# Side-chain replacements in a minibinder for DNA polymerase III subunit chi

The target is DNA polymerase III subunit chi from Pseudomonadota.

Target sequence: MTRIDFHLNVSDHLLYTCRLIRKAYGSGLKIVCYSTRPEVLENLDKLLWTFSEEDFLPHVLSGHPGVADTPIVLTDKADDISHYDLLINLDEQWPPFFARFERLVEIVGTDESNKALARQRYKFYKERGYPLNTFDRATA

Starting binder: QIEITSEDGRALVYVPPKKTSYKKATVKGSNGKVKVKILPLKDGDVLVWIKRLEPNKKYELVLFKN

Here is the predicted structure of the unmutated complex.
Amino acid sequence: MTRIDFHLNVSDHLLYTCRLIRKAYGSGLKIVCYSTRPEVLENLDKLLWTFSEEDFLPHVLSGHPGVADTPIVLTDKADDISHYDLLINLDEQWPPFFARFERLVEIVGTDESNKALARQRYKFYKERGYPLNTFDRATA
Amino acid sequence: QIEITSEDGRALVYVPPKKTSYKKATVKGSNGKVKVKILPLKDGDVLVWIKRLEPNKKYELVLFKN
């Protein structure tokens, strides 16, 4: 059953996501990042290219011919997903395919409207009996 | 072998399967500042991430078996 972690009070979603991806990738995990907003995926793509000057975080967007074998995938849909270690949700709605994954990370900002939508997702998961944990990142 | 250019100094290159499995890549015409990452895929195709290119300059990507 998918383990769901809420990371709360994150001030910079995309930078935090890059740090999480680097740690998970360095541990041998495969990562999928989800958003329905194309500007979010485009900005994350740019940051992943430059986040580490000396190394690469090897990633592709969904639809790319190498997507099945690439350890980090940025997607707005389920079509190209081939690994299920870690899902990072950057969207305001839950990913419809989240239950296929071993672990889901929800990243919640400091903005009140973002928090309100995250509370709806938390309730959705809780009502369905998923294991939930919360981590407050206000000092990060 | 493959001509590359980039507007922002970055390139992701997909190389379809050939009779040869490539394991290494270099960028001809670079001054050693260009960074390259190769990922061989299961069917003999290859992904190559390249950064620190000069924008809009032509380079040649060269692939090797070893």
């Amino acid at each position: 059953m998918t383990r769901i972690d809420f990371h709360l009070n994150v001030s910079d979603h995309l930078l935090y996501t890059c740090r999480l991806i680097r740690k998970a990738y360095g541990s041998g995990l495969k990562i999928v990042c989800y958003s329905t907003r194309p500007e979010v995926l485009e900005n994350l793509d740019k940051l992943l290219w430059t986040f580490s000057e000396e190394d690469f975080l090897p990633h592709v967007l969904s639809g790319h011919p190498g997507v099945a074998d690439t350890p980090i995938v940025l997607t707005d849909k389920a079509d190209d997903i081939s690994h299920y270690d870690l899902l990072i949700n950057l969207d305001e709605q839950w990913p419809p395919f989240f239950a296929r994954f071993e672990r889901l990370v929800e990243i919640v900002g400091t903005d009140e409207s973002n928090k309100a939508l995250a509370r709806q997702r938390y309730k959705f998961y809780k009502e369905r009996g998923y294991p939930l944990n919360t981590f407050d990142r206000a000092t990060a | 072998q493959i001509e590359i250019t980039s507007e922002d100094g970055r390139a992701l290159v997909y190389v379809p399967p050939k009779k040869t499995s490539y394991k290494k890549a270099t960028v001809k015409g670079s001054n050693g500042k260009v960074k390259v990452k190769i990922l061989p895929l299961k069917d003999g195709d290859v992904l190559v991430w390249i950064k620190r290119l000069e924008p809009n300059k032509k380079y040649e990507l060269v692939l090797f078996k070893n």

All structures and effects on binding here are computed predictions, not measurements.

## Binder position 39 and the target loop around T70

Mutant L39→F/I50→L; predicted target binding is diminished. In the starting design, binder L39 on strand 4 grazes target D69, T70 and P71, and I50 on strand 5 grazes target W49 and F56. The variant cannot be placed reliably, so its contacts offer no explanation, and neither replacement is kept.

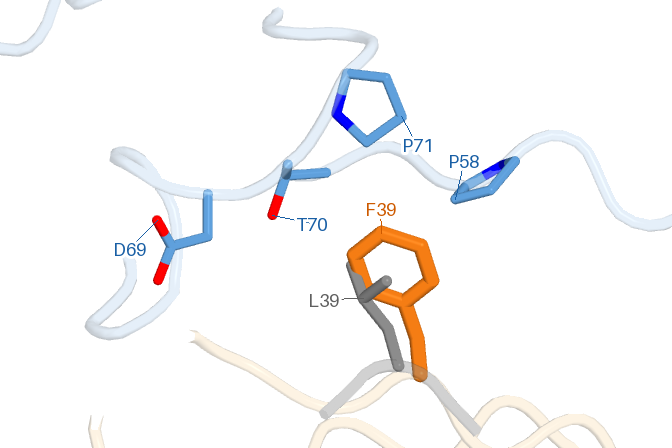
L39→F near target P58, D69, T70 and P71, with the old side chain gray, the new one orange and target residues blue. Each close-up shows one of several predicted models, with close polar atoms joined by dashes; the text follows the consensus of the predictions, so the two can differ.

Model output for L39→S: severely impaired binding to the target. Again no dependable pose emerges. Since the leucine makes so little contact, its nonpolar bulk may instead support the binder's own sheet, which a small polar serine would do poorly. The starting sequence remains the working design.

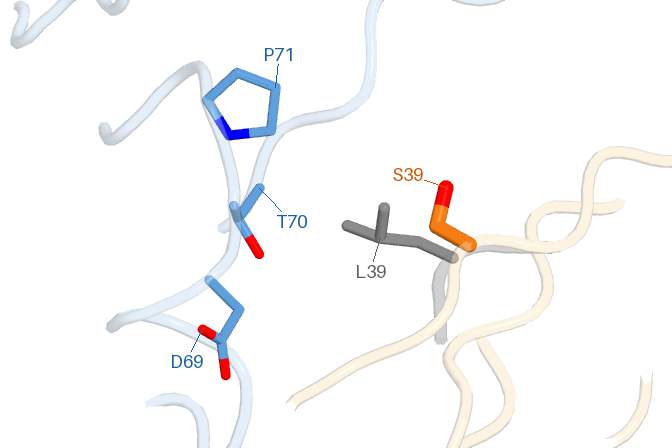
L39→S near target D69, T70 and P71.

## Around target W49, F56 and the acidic loops

With R10→Y, this binder is predicted to grip the target better. The strand 2 arginine lies against target K46 and W49 and hydrogen-bonds to the K46 backbone; tyrosine keeps only the W49 contact. An aromatic ring may suit the tryptophan better while removing a positive charge beside the lysine. Y10 enters the working design.

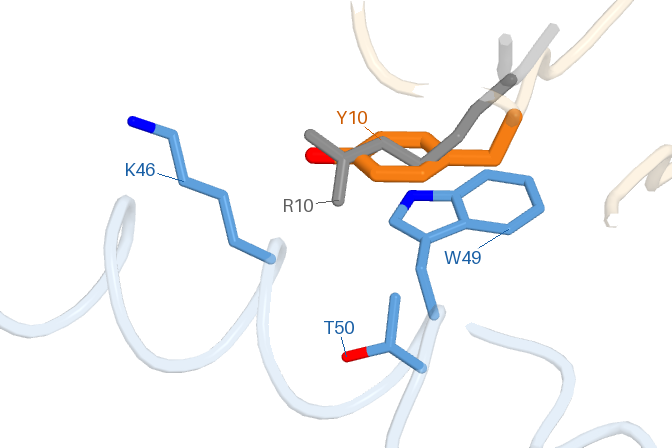
R10→Y beside target K46, W49 and T50.

Mutant A11→I/K37→M; modelled target binding is enhanced. Binder position 11 only brushes target W49 before and after, while M37 on strand 4 rests on target F56 and P58, as the lysine does. Methionine plausibly covers this nonpolar patch without burying a charge, and isoleucine may steady strand 2. Their effects cannot be separated, and both carry forward.

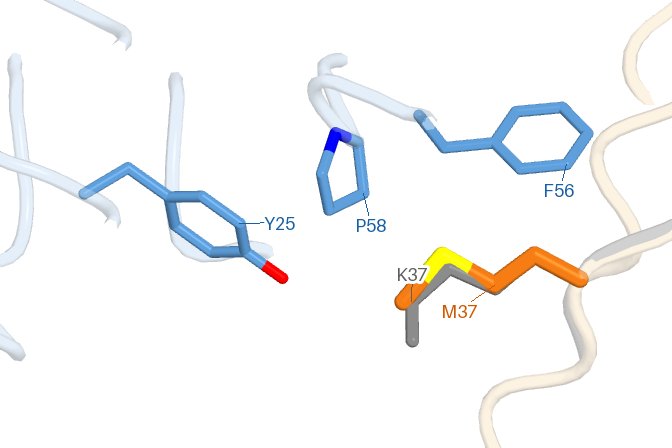
K37→M beside target Y25, F56 and P58.

Model output for K35→F/I50→F: greatly impaired binding to the target. Binder K35 on strand 4 forms a salt bridge with target E54 and touches F56, whereas F35 merely leans on E54. Position 50 stays marginal to the interface. Binder R52 also loses its bridge to E54, and Y10 a contact with target K46. Lost charge pairing or crowding at position 50 could be responsible, and the pair is dropped.

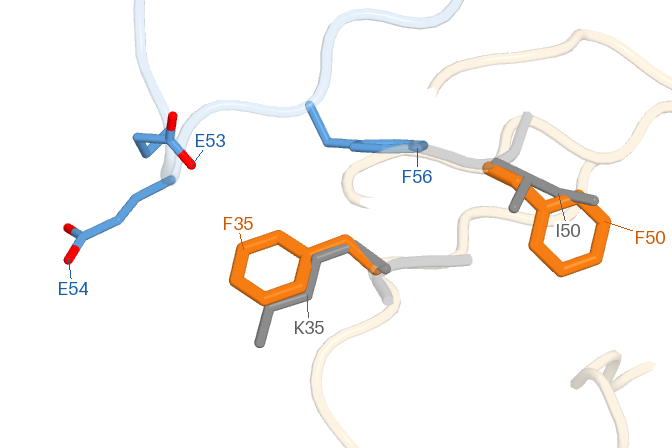
K35→F/I50→F with target E53, E54 and F56.

With L41→K/K51→E, this binder is expected to grip the target far worse, and its pose is uncertain. In the working design, which stays, L41 rests on target D69, and K51 on strand 5 hydrogen-bonds to the backbone of target W49, S52 and D55. Glutamate cannot donate those bonds and brings negative charge to an acidic loop. That is a likely cause, though K41 may contribute.

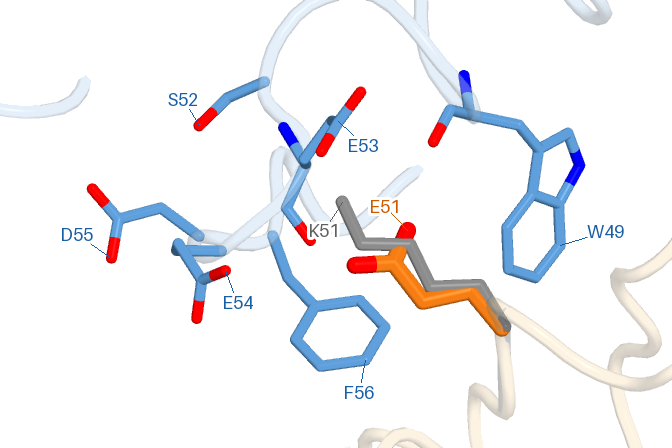
K51→E, laid onto the earlier design's pose, near target W49, S52, D55 and F56.

Mutant Y10→R/M37→F; predicted target binding is preserved. Binder R10 keeps target K46 and W49 but loses T50, all of which Y10 reaches in the working design. F37 covers target F56 and P58 as methionine does, and binder K42 gains contacts with target D69, including a salt bridge. Opposing effects may cancel, and neither replacement is adopted.

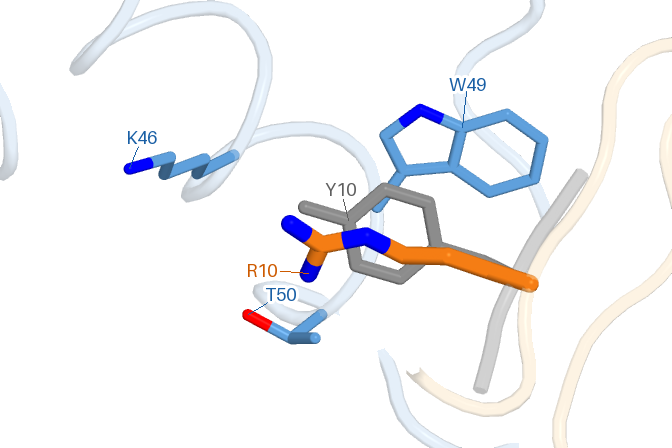
Y10→R beside target K46, W49 and T50.

## Binder strand 5 and its neighbours

Model output for P17→A/W49→Y: improved binding to the target. Binder loop position 17 has no lasting target contact either way. Like the tryptophan, binder Y49 sits against target W49, F56, P58 and H59 and hydrogen-bonds to the H59 backbone, but it gives up target T70, which binder L39 now reaches. Binder L41 takes over target G66 from L47, and K42 gains a backbone hydrogen bond to target D69. The smaller ring may let strand 4 settle closer, although an effect of A17 cannot be excluded. Both join the working design.

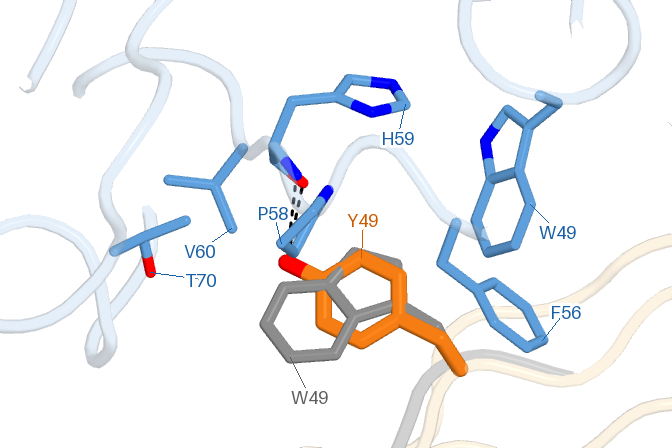
Binder W49→Y among target W49, F56, P58, H59 and T70.

With L47→N, this binder is predicted to grip the target about the same. Packing against target H64 gives way to a hydrogen bond to the backbone of target P65, and binder K42 stops resting on target D69. The polar bond seems to offset the lost packing. L47 stays.

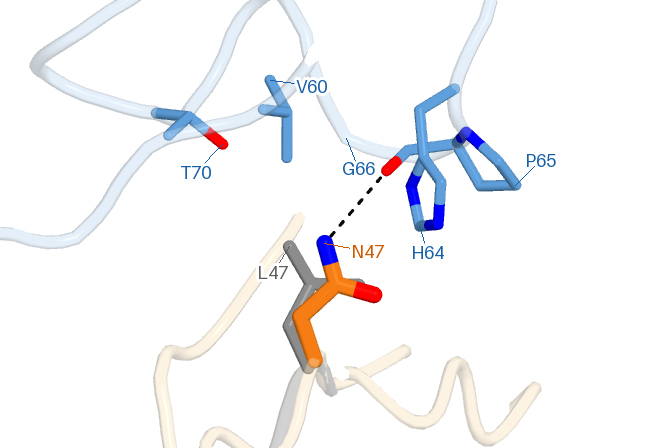
L47→N near target H64, P65 and G66.

Mutant R52→K; computed target binding is preserved. Either side chain forms a salt bridge from this binder loop to target E54, suggesting that the charge matters more than its shape. R52 is retained.

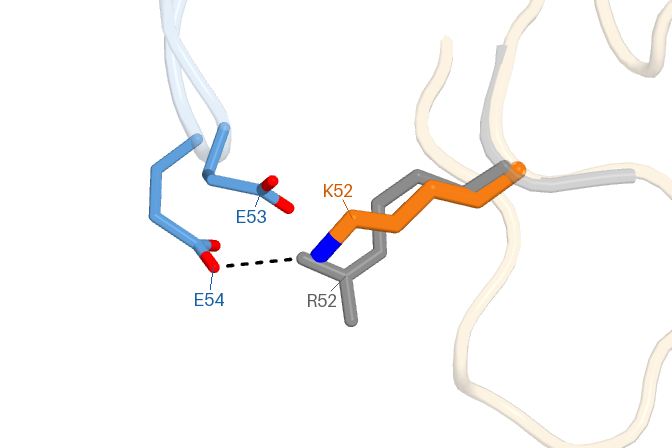
R52→K beside target E53 and E54.

Model output for Y10→R/L39→V: strongly impaired binding to the target. Binder R10 holds target W49 but loses T50, while V39 leaves target T70 and only skims P58. Arginine is tolerated earlier alongside F37, and every variant lacking L39 fares worse, so the shorter valine is suspect. Yet tyrosine also beats arginine when compared alone, so both may cost something. Neither is kept.

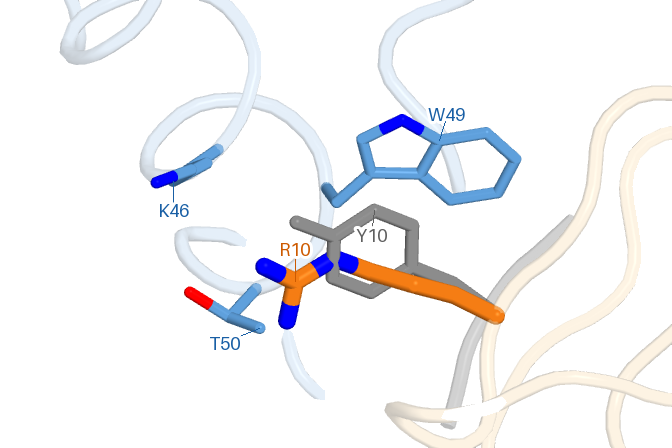
Y10→R with target K46, W49 and T50.

## The binder surface away from the target

With K24→R, this binder's modelled grip on the target is about the same. This strand 3 position keeps its charge and makes no persistent target contact with either residue. K24 stays.

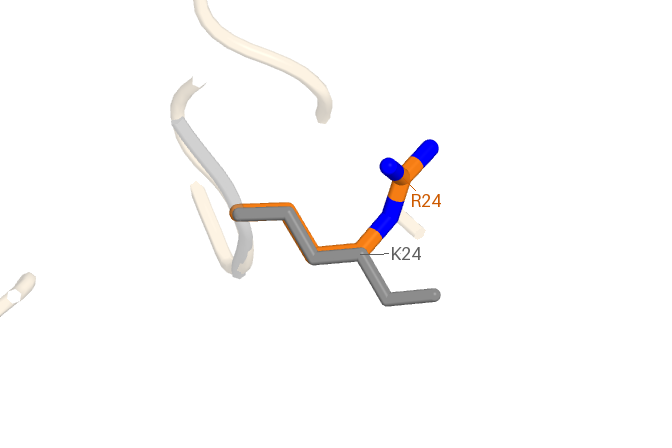
K24→R, with no target residue close enough to draw.

Mutant S21→K; predicted target binding is preserved. Neither residue in this binder loop engages the target steadily, so the added charge presumably finds no partner. The working design keeps S21.

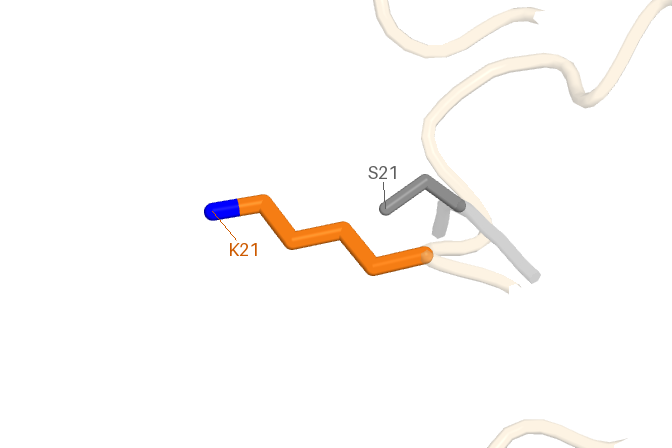
S21→K, with no target residue near enough to show.

## Binder strands 4 and 5 near target E54 and F56

Model output for I50→G: severely impaired binding to the target. The contacts do not explain it, since both residues hardly reach target W49 and F56. Glycine favors strands poorly and removes nonpolar bulk, so it may loosen the segment that presents binder Y49 and K51. It is discarded.

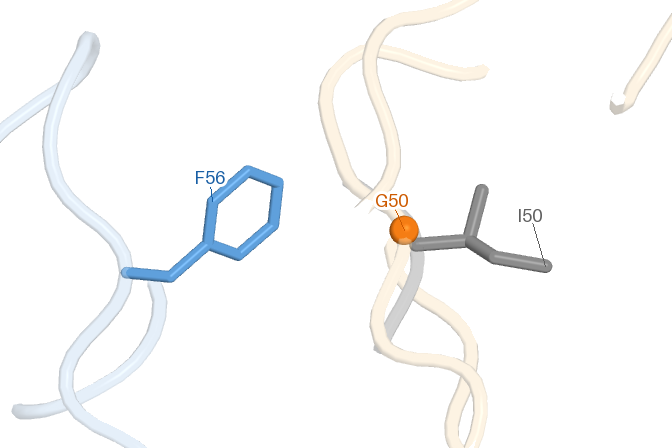
I50→G near target F56.

With K35→F/L41→S, this binder is expected to grip the target about as well. Binder F35 loses the salt bridge but lies against target E54 and F56, and S41 gives up target G66 while adding a hydrogen bond to D69. Binder L39 shifts from target T70 to P58, L47 moves from target H64 to G66, and K42 loses its packing against target D69. The result points toward F50 as the trouble in K35→F/I50→F, unless S41 is compensating here. The working design is unchanged.

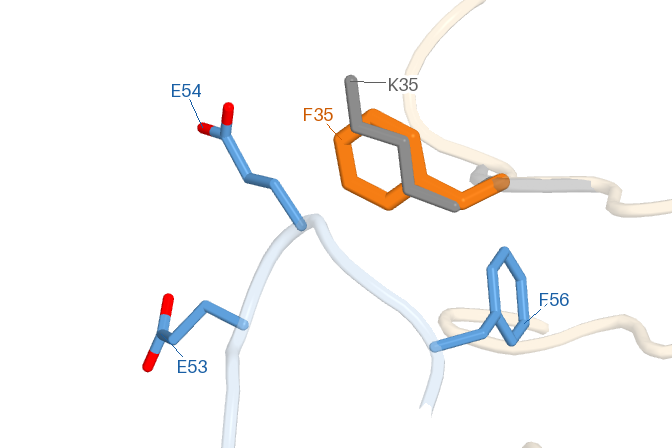
K35→F beside target E53, E54 and F56.

Mutant M37→Q/R52→K; computed target binding is diminished. Binder Q37 keeps target F56 but loses P58, while K52 keeps the bridge to target E54 and also touches E53. Because R52→K alone is neutral, the polar amide on a nonpolar patch is the probable cause. The pair is set aside.

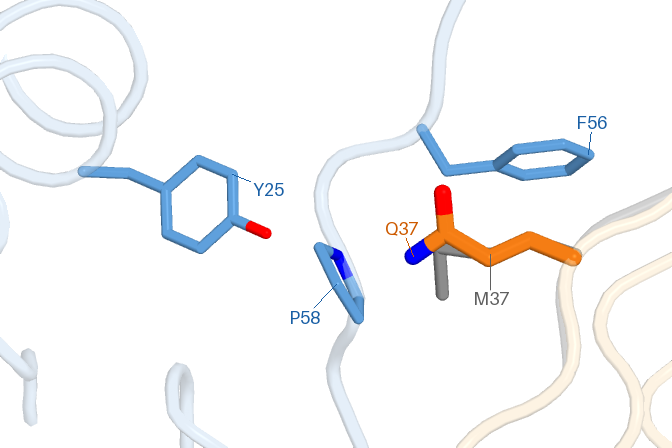
M37→Q beside target Y25, F56 and P58.

Model output for I50→V: essentially unaltered binding to the target. Valine, like isoleucine, only grazes target W49 and F56. Both are nonpolar and β-branched, which probably supports the strand as glycine cannot. I50 stays.

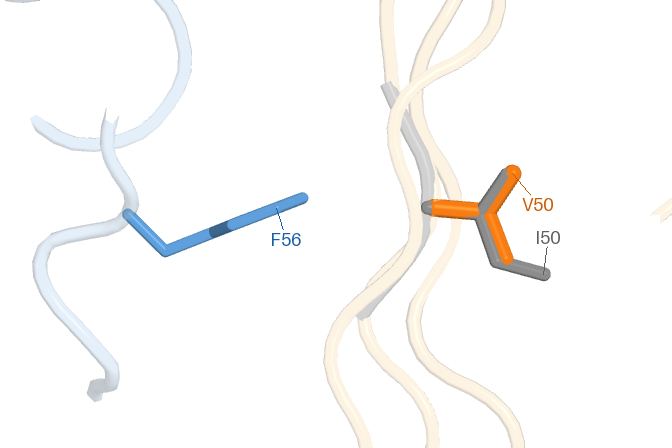
I50→V near target F56.

## The whole interface

The best design carries R10→Y/A11→I/P17→A/K37→M/W49→Y. It is predicted to bind far better than the start, with a confidently modelled interface.

Final binder: QIEITSEDGYILVYVPAKKTSYKKATVKGSNGKVKVMILPLKDGDVLVYIKRLEPNKKYELVLFKN

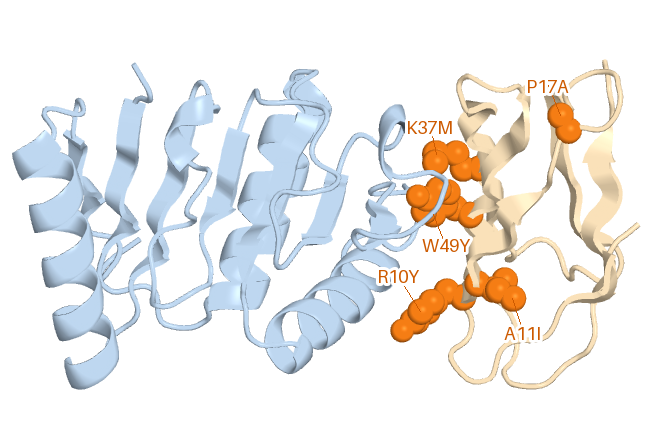
The final complex, with the target pale blue, the binder pale orange and side chains that differ from the start as orange spheres.

The predictions favor aromatic and nonpolar cover over target W49, F56 and P58: tyrosine at binder positions 10 and 49, and methionine, or possibly phenylalanine, at 37. Binder L12 and Y14, never varied, extend the packing to target H64 and P65. At the acidic loop, the favored arrangement has binder K51 donating hydrogen bonds to the target backbone and a positive residue at 52 facing target E54. Binder positions 35, 41 and 47 appear more permissive.

The predictions also favor keeping leucine at binder position 39 and isoleucine or valine at 50, despite their sparse contacts. They disfavor serine at 39 and glycine at 50 and, less certainly because these come paired with other replacements, glutamine at 37, phenylalanine at 50 and glutamate at 51.